Substitutions in a minibinder against a DUF4440 domain protein

The target is a DUF4440 domain-containing protein from Sorangium cellulosum: MAPRTSMTDEHPAFGQAIRDVMERRARALVTRDLAELALLLADDFSYVNSQGTLWGKAEYLTAVDGGALRWSAQTAEEVGVRGYGDLAVVTCVVRDEGTWHGEPFSARFRSTQVYARREGVWRYIAGQSTGLDQG

The starting design is a minibinder of 86 residues: GFTTMREFTKRILRQIFREKGIEVSDEQLDLFARALLRFKRENPEAPVSFDESDPVYDLLKKLSDEDLEILNELLAFVGMFGSNDD

Structure prediction before any mutation:
Amino acid sequence: MAPRTSMTDEHPAFGQAIRDVMERRARALVTRDLAELALLLADDFSYVNSQGTLWGKAEYLTAVDGGALRWSAQTAEEVGVRGYGDLAVVTCVVRDEGTWHGEPFSARFRSTQVYARREGVWRYIAGQSTGLDQG
Amino acid sequence: GFTTMREFTKRILRQIFREKGIEVSDEQLDLFARALLRFKRENPEAPVSFDESDPVYDLLKKLSDEDLEILNELLAFVGMFGSNDD
Repeated sequence: MAPRTSMTDEHPAFGQAIRDVMERRARALVTRDLAELALLLADDFSYVNSQGTLWGKAEYLTAVDGGALRWSAQTAEEVGVRGYGDLAVVTCVVRDEGTWHGEPFSARFRSTQVYARREGVWRYIAGQSTGLDQG
Repeated sequence: GFTTMREFTKRILRQIFREKGIEVSDEQLDLFARALLRFKRENPEAPVSFDESDPVYDLLKKLSDEDLEILNELLAFVGMFGSNDD
């Protein structure tokens, strides 16, 4: 029987809800399910890419939809989840794998992501990622 | 395995020049890749361009409009995954 907490320590049910959103988002990228991806993002979603460019939800979805980028996997490692009521802050290392115009790539990022629960539903509301070199 | 955005950019450039039958050295590819990534970092919303005095200008002008579209698409992709090259 899991204890119930609302503090910064990862609570099993709370942390799993956030990880579920992260996993659904990764699956939507791999399958190119833009409708699902849009559902997982809050209407006021913002994202700062590794070049410092700020995107809203529409710009983010366009960047994912456009071009020749195809994800084969997106995984999260070193995941920490801290809860603050209806907000959660995630830190993790994200690994992206895929192709761009058929050319394979693999990249890693240190990521901070913020999730908000509104009307009982957790959605991704803000993110920023910094590139990591490996090797 | 892991690939830096500079190495990825070099691979794409190598393919473009190979398909056009233009020989370029690895040093020229590295110079061009670094210039492209610096341009994107400094000009996130602008299409790629270089001044005539830039060492990479001659390489850029060998590219067709279609190649330039690919380069600008590449730089948008790089923007998603980060650039940290000099």

The site spans a target helix bearing T62 and A63, loop residues S50 and Q51, and strands bearing L69, W71, W100, E103 and F105. The binder meets it mainly with helices 1 and 4. All structures and binding effects here are computed, not measured, and may be mistaken.

Each trial is compared with the reference, the best design so far, which is initially the starting design. Substitutions are always in the binder, and the residues they contact are the target's.

Trial 1 changes Q to V at position 15, where the helix 1 glutamine hydrogen-bonds to E103. The calculation disfavors it. Valine rests against E103 but cannot hydrogen-bond through its side chain, and binder R11 loses its salt bridge to E103. This carboxylate probably needs polar partners.

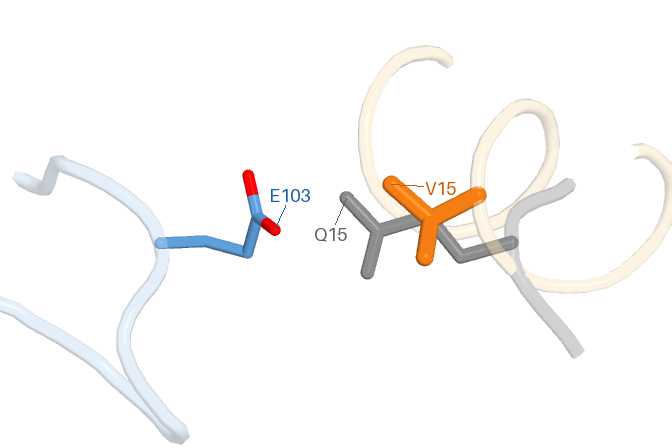
Q to V at position 15 beside target E103, with the old side chain gray, the new one orange and target residues blue. Each close-up shows one of several predicted models, with close polar atoms joined by dashes; the description keeps to bonds found in a majority of the models.

Trial 2 swaps R to K at position 41, a helix 2 residue that grazes Q51. The swap is predicted to be tolerated, without gain, so the reference stays. Lysine keeps the charge and has no lasting contact, suggesting a peripheral position.

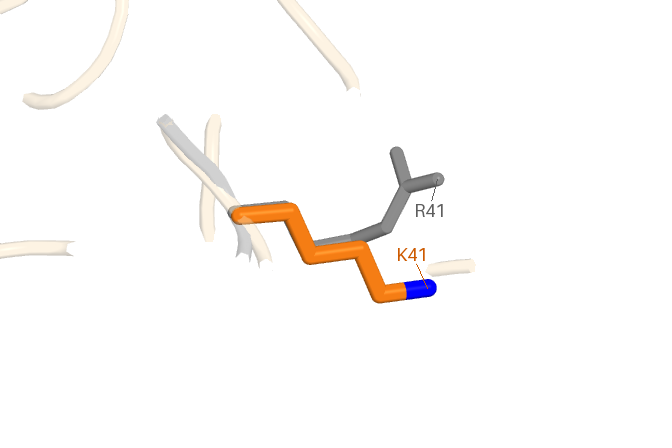
R to K at position 41, with the old binder overlaid on the new pose and no target residue nearby.

Trial 3 tries F to E at position 2, where the ring lies against S106, A107 and D133. Predicted binding is essentially unchanged. Glutamate forms a salt bridge with R95 and leans on R108, perhaps replacing the lost packing with charge attraction.

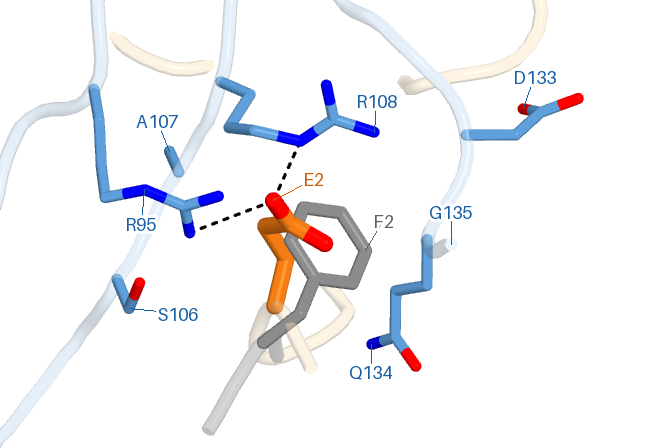
F to E at position 2, among target R95, S106, A107, R108 and D133.

Trial 4 combines F to L at position 2, T to R at 3, T to V at 4 and P to S at 44. Beyond the ring's packing, these loop residues only brush S106, D133 and T53, respectively. The set is predicted to be damaging. No reliable pose emerges, so contacts cannot explain why.

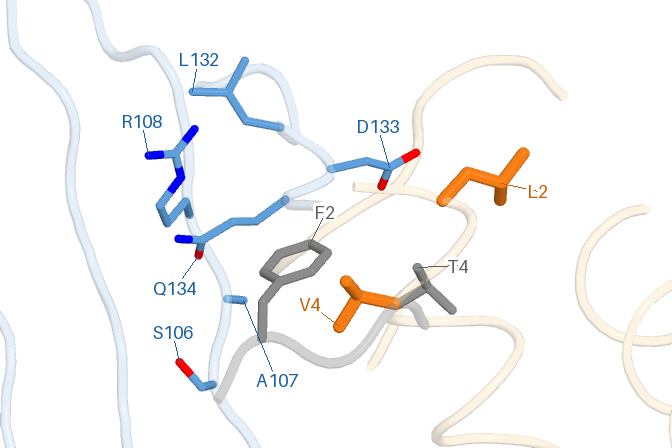
F to L at position 2 and T to V at 4, overlaid on the earlier pose near target S106, R108 and D133.

Trial 5 makes F to Y at position 2, R to Y at 11, F to L at 81 and S to P at 83. Binder F2 lies along S106 and A107, R11 binds E103 and the P104 backbone, and S83 skims Q51. Binder F81 nestles among L69, W71, D96, F105, A107 and F109. The changes are predicted to destabilize the complex. The binder docks differently, with its L81 against V48, plausibly because two anchors are altered at once.

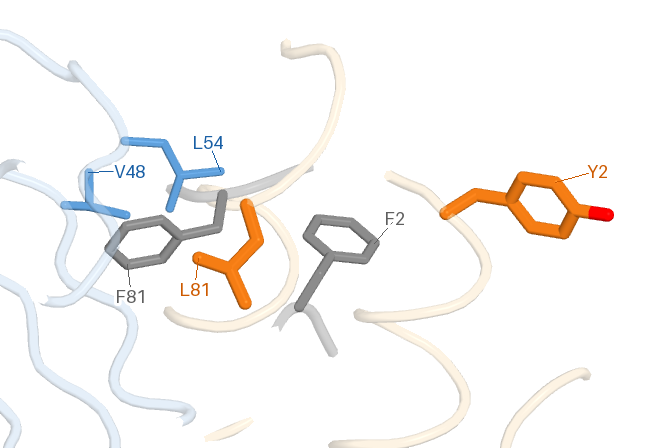
F to L at position 81 and F to Y at 2, with the old binder overlaid on the new pose and target V48 and L54 drawn.

Trial 6 pairs R to Q at position 41, beside Q51, with F to S at 81, in the pocket around W71 and F109. The calculation strongly disfavors the pair and finds no dependable pose. Serine is the likelier culprit, being too small and polar to fill a largely hydrophobic pocket, though it is not tested alone.

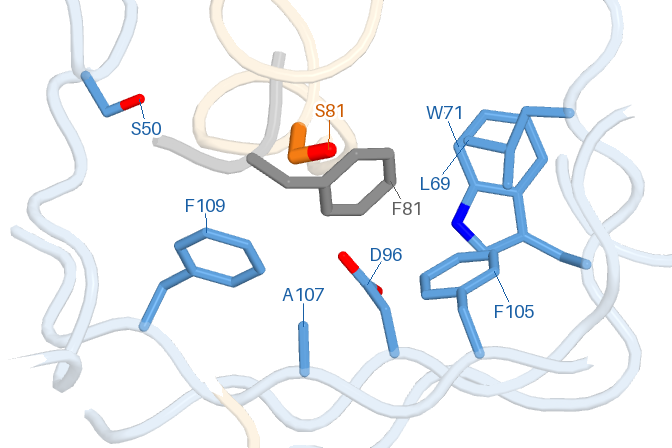
F to S at position 81, with target L69, W71, D96, F105 and F109.

Trial 7 introduces P to L at position 44, E to D at 73, L to Y at 74 and F to H at 77. The proline brushes T53, the other three touch W100, and binder E73 also hydrogen-bonds to H101, while F77 reaches L69 and F105. The result is predicted to be tolerated, and the reference stands. The pose shifts: the histidine meets W55, the tyrosine stays on W100, and binder T3 engages F105 and S106. These gains may offset the lost bonds to H101 and E103.

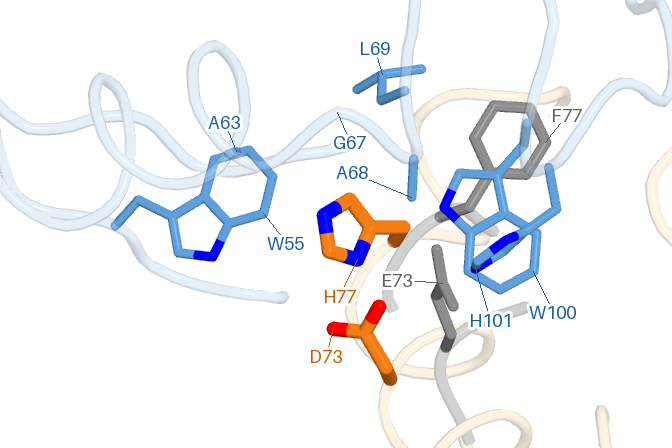
F to H at position 77 and E to D at 73, near target W55, L69, W100 and H101.

Trial 8 makes G to E at position 1, K to Y at 40, R to K at 41 and A to F at 76. The glycine grazes S106, the two basic residues graze Q51, and the helix 4 alanine has no lasting partner. The calculation favors this design, which becomes the reference with all four substitutions. The new ring covers W55, T62 and A63, and binder I70 now reaches W100 and H101. Burying more surface at the target helix is a plausible cause, although no substitution is isolated.

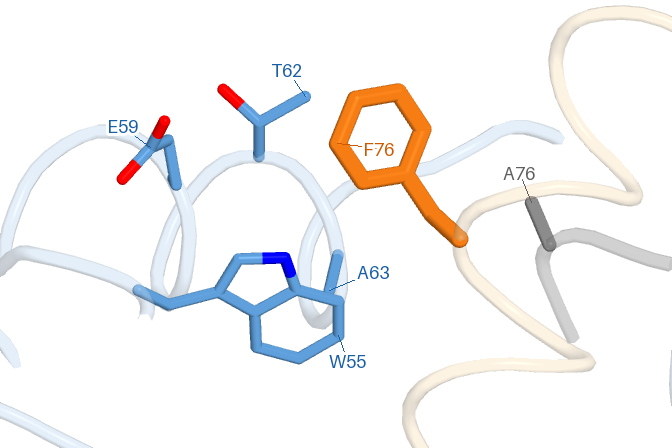
A to F at position 76, facing target W55, E59, T62 and A63.

Trial 9 shortens E to D at position 66, which has no regular target contact. The prediction hardly moves, and the reference is kept. Aspartate carries the same charge and also stays clear of the target.

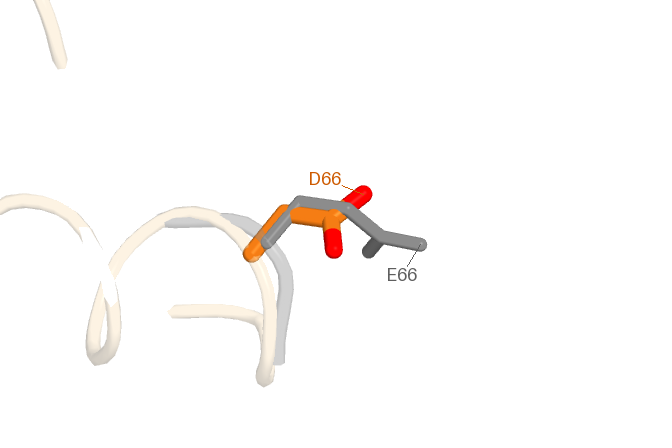
E to D at position 66, with no target residue nearby.

Trial 10 changes L to R at position 75, another helix 4 residue without a lasting target contact. It is predicted to be advantageous and is carried forward. Arginine finds no partner either. Binder F2 and T4 gain contacts with D133 and G135, but these distant changes do not readily explain the benefit.

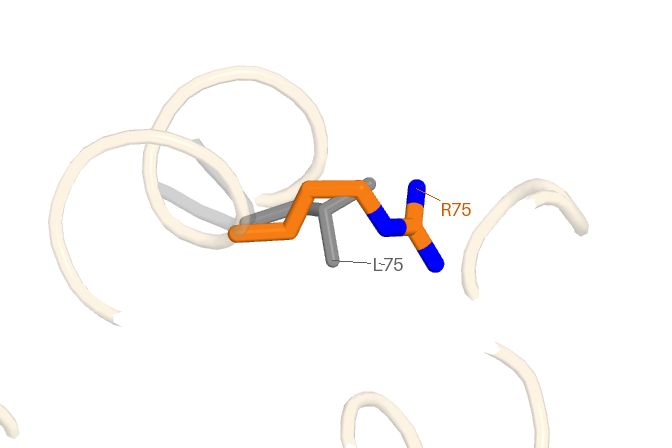
L to R at position 75, with no target residue nearby.

Trial 11 combines E to K at position 73, F to Y at 76, G to E at 82 and N to G at 84. Binder E73 now only skims W100 and H101, F76 covers T62 and A63, G82 bonds through its backbone to S50, and N84 is free. The calculation shows no preference, so nothing is adopted. Tyrosine preserves the ring's packing, and the new glutamate keeps the S50 bond and adds one to Q51. The patch at A63 seems to accept either ring.

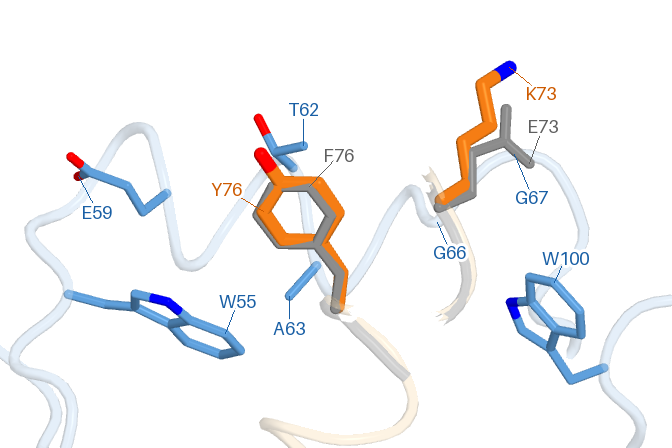
F to Y at position 76 and E to K at 73, near target T62, A63 and W100.

Trial 12 returns to F to E at position 2, where the ring now rests on R108 and D133. It is again predicted to be tolerated and is not kept. Glutamate lies against A107 and R108, so this edge apparently does not require an aromatic residue.

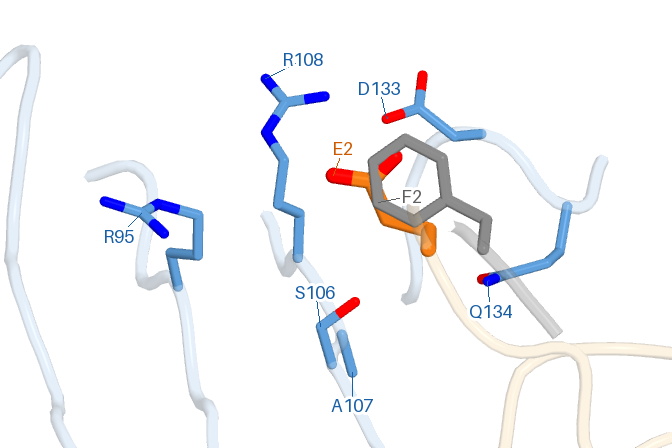
F to E at position 2, near target A107, R108 and D133.

Trial 13 makes E to D at position 1, R to K at 11, F to L at 76 and F to Y at 77. In order, the old residues touch S106 lightly, E103, T62 and A63, and the L69, W100 and F105 cluster. The combination is disfavored by the calculation. All four keep their partners, and lysine adds a salt bridge to E103, but binder F8 loses F105, among other slips. Leucine may cover less surface, or the tyrosine hydroxyl may suit its nonpolar surroundings poorly.

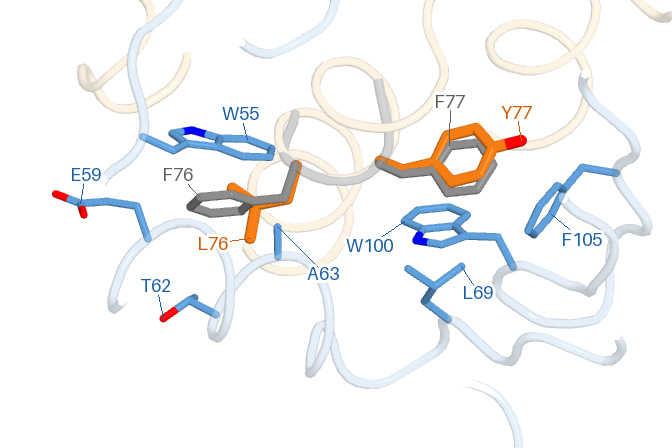
F to Y at position 77 and F to L at 76, with target T62, A63, L69, W100 and F105.

Trial 14 tries F to N at position 2, I to V at 70, V to A at 78 and F to Y at 81. Binder F2 lies on R108 and D133, I70 on W100 and H101, and V78 on Q51 with a backbone bond to S50, while F81 fills its pocket. The set is predicted to destabilize the complex greatly. Tyrosine hydrogen-bonds to W71 and D96, asparagine bonds to the target backbone, and alanine largely loses hold of S50 and Q51. The new bonds may not repay the cost of burying a hydroxyl and trimming nonpolar side chains.

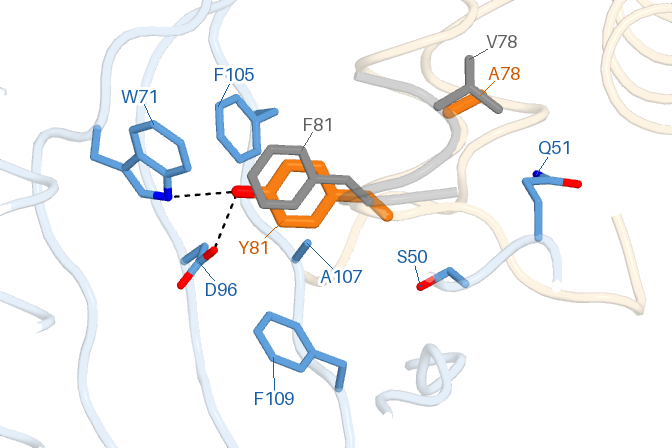
F to Y at position 81 and V to A at 78, with target S50, Q51, W71, D96 and F109.

Trial 15 pairs Q to R at position 15, by now only brushing H101 and E103, with I to M at 70, which rests on W100 and H101. The pair is predicted to stabilize the complex, and both enter the reference. Arginine forms a salt bridge with E103, lies against H101 and bonds to its backbone, while methionine keeps the isoleucine's partners. A long, positive side chain likely suits this acidic spot, though methionine may contribute too.

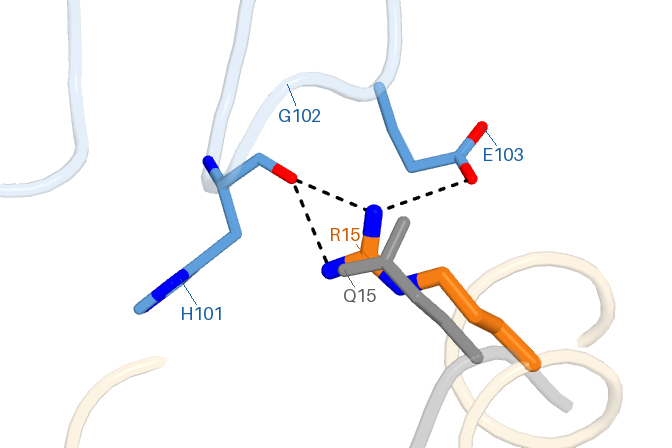
Q to R at position 15, beside target H101, G102 and E103.

Trial 16 makes T to V at position 9 and E to D at 66, neither in regular contact with the target. The predicted effect is neutral, leaving the reference in place. Both replacements remain off the interface, which probably explains the indifference.

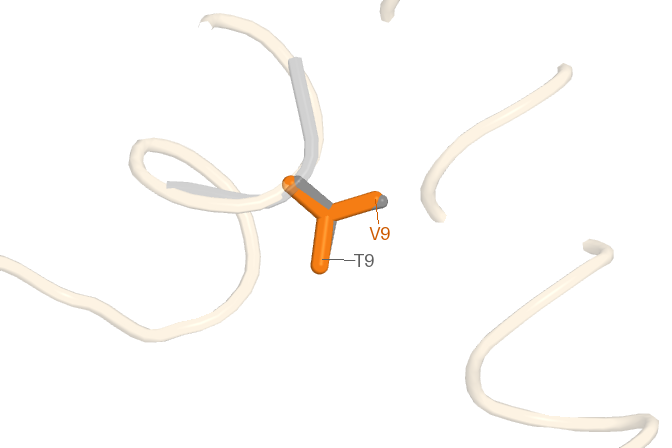
T to V at position 9, with no target residue nearby.

Trial 17 combines M to I at position 70, R to L at 75, F to I at 76 and N to D at 84. The methionine touches W100 and H101, the arginine nothing, the ring T62 and A63, and the asparagine just brushes S50. The changes are predicted to be damaging. Binder I70 keeps only W100 and I76 only A63. Thinner packing may matter, as may undoing the arginine favored in trial 10.

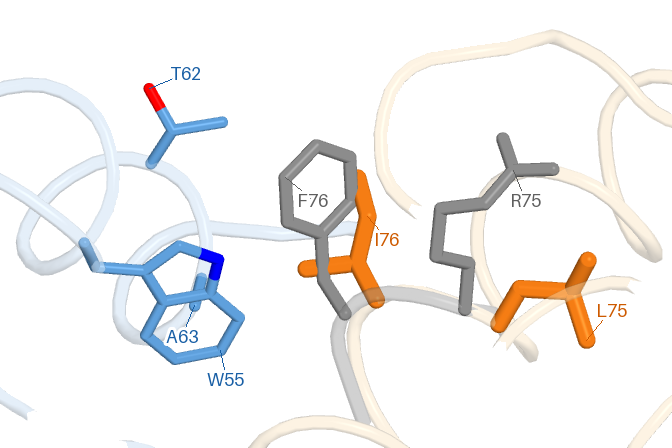
F to I at position 76 and R to L at 75, with target W55, T62 and A63.

Trial 18 introduces E to D at position 1, F to V at 8, I to E at 12 and D to N at 85. Binder E1 bonds through its backbone to S106 and D85 grazes Q134, while F8 and I12 press on W100 and E103, with F8 also reaching F105. The calculation disfavors this heavily. Valine scarcely reaches W100, glutamate gains a hydrogen bond to H101, and binder T3 loses its bonds to S106. Shrinking the ring and placing an acid near E103 probably both hurt.

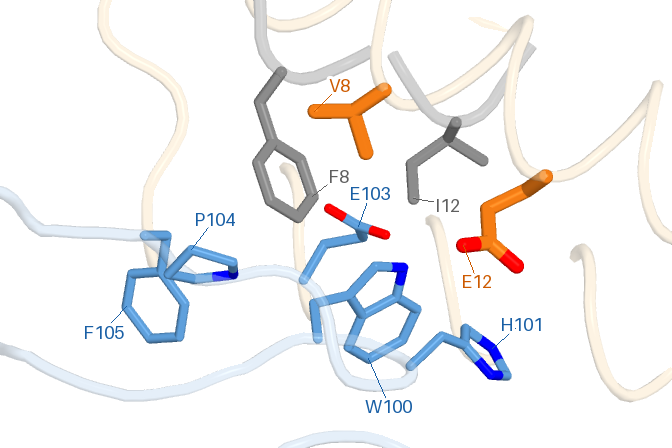
I to E at position 12 and F to V at 8, with target W100, H101, E103 and F105.

Trial 19 makes F to Y at position 8, R to L at 15, F to H at 77 and S to A at 83. Both rings contact W100 and F105, the arginine holds H101 and E103, and the serine touches Q134. The set is predicted to be severely damaging, and no trustworthy pose is found. Losing the salt bridge while making both rings more polar is a possible cause, though histidine at 77 is tolerated in trial 7.

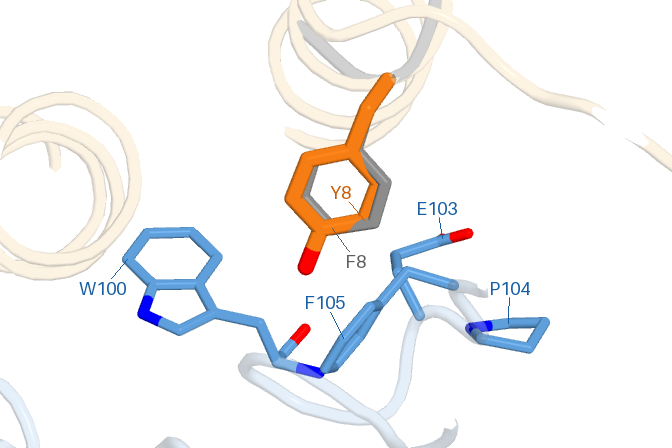
F to Y at position 8, overlaid on the earlier pose beside target W100, E103, P104 and F105.

The best design overall comes from trial 15 and includes the substitutions of trials 8 and 10. The calculation favors it greatly over the start and models its interface with confidence. Its sequence is: EFTTMREFTKRILRRIFREKGIEVSDEQLDLFARALLRFYKENPEAPVSFDESDPVYDLLKKLSDEDLEMLNELRFFVGMFGSNDD

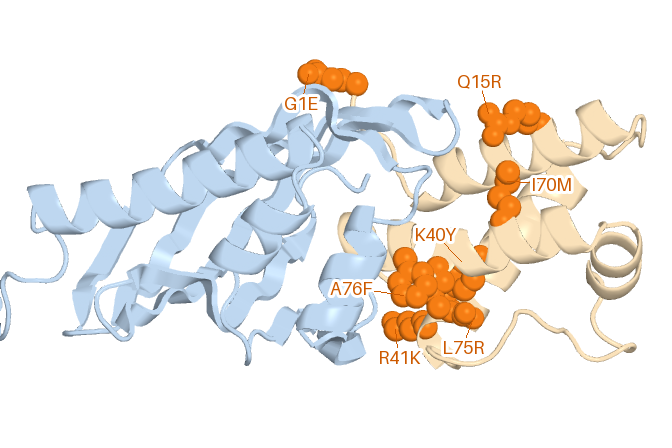
The final complex, with the target pale blue, the binder pale orange and side chains that differ from the start as orange spheres.

The predictions favor a hydrophobic center for this target. Binder F81 fills the pocket of L69, W71, F105 and F109, while binder F8, I12, M70, L74 and F77 gather around W100. An aromatic ring at binder position 76 suits T62 and A63. At the rim, arginine at binder position 15 complements E103, and backbone hydrogen bonds hold S50 and S106. Binder positions 2, 9, 41 and 66 accept some variation, and arginine is favored over leucine at 75 for unclear reasons.

The predictions argue against a nonpolar residue at binder position 15, an aliphatic one at 76, an acid at 12, and smaller or more polar replacements for the rings at 8 and 81. Apart from valine at 15, these warnings come from grouped substitutions, so they describe patterns rather than isolated effects.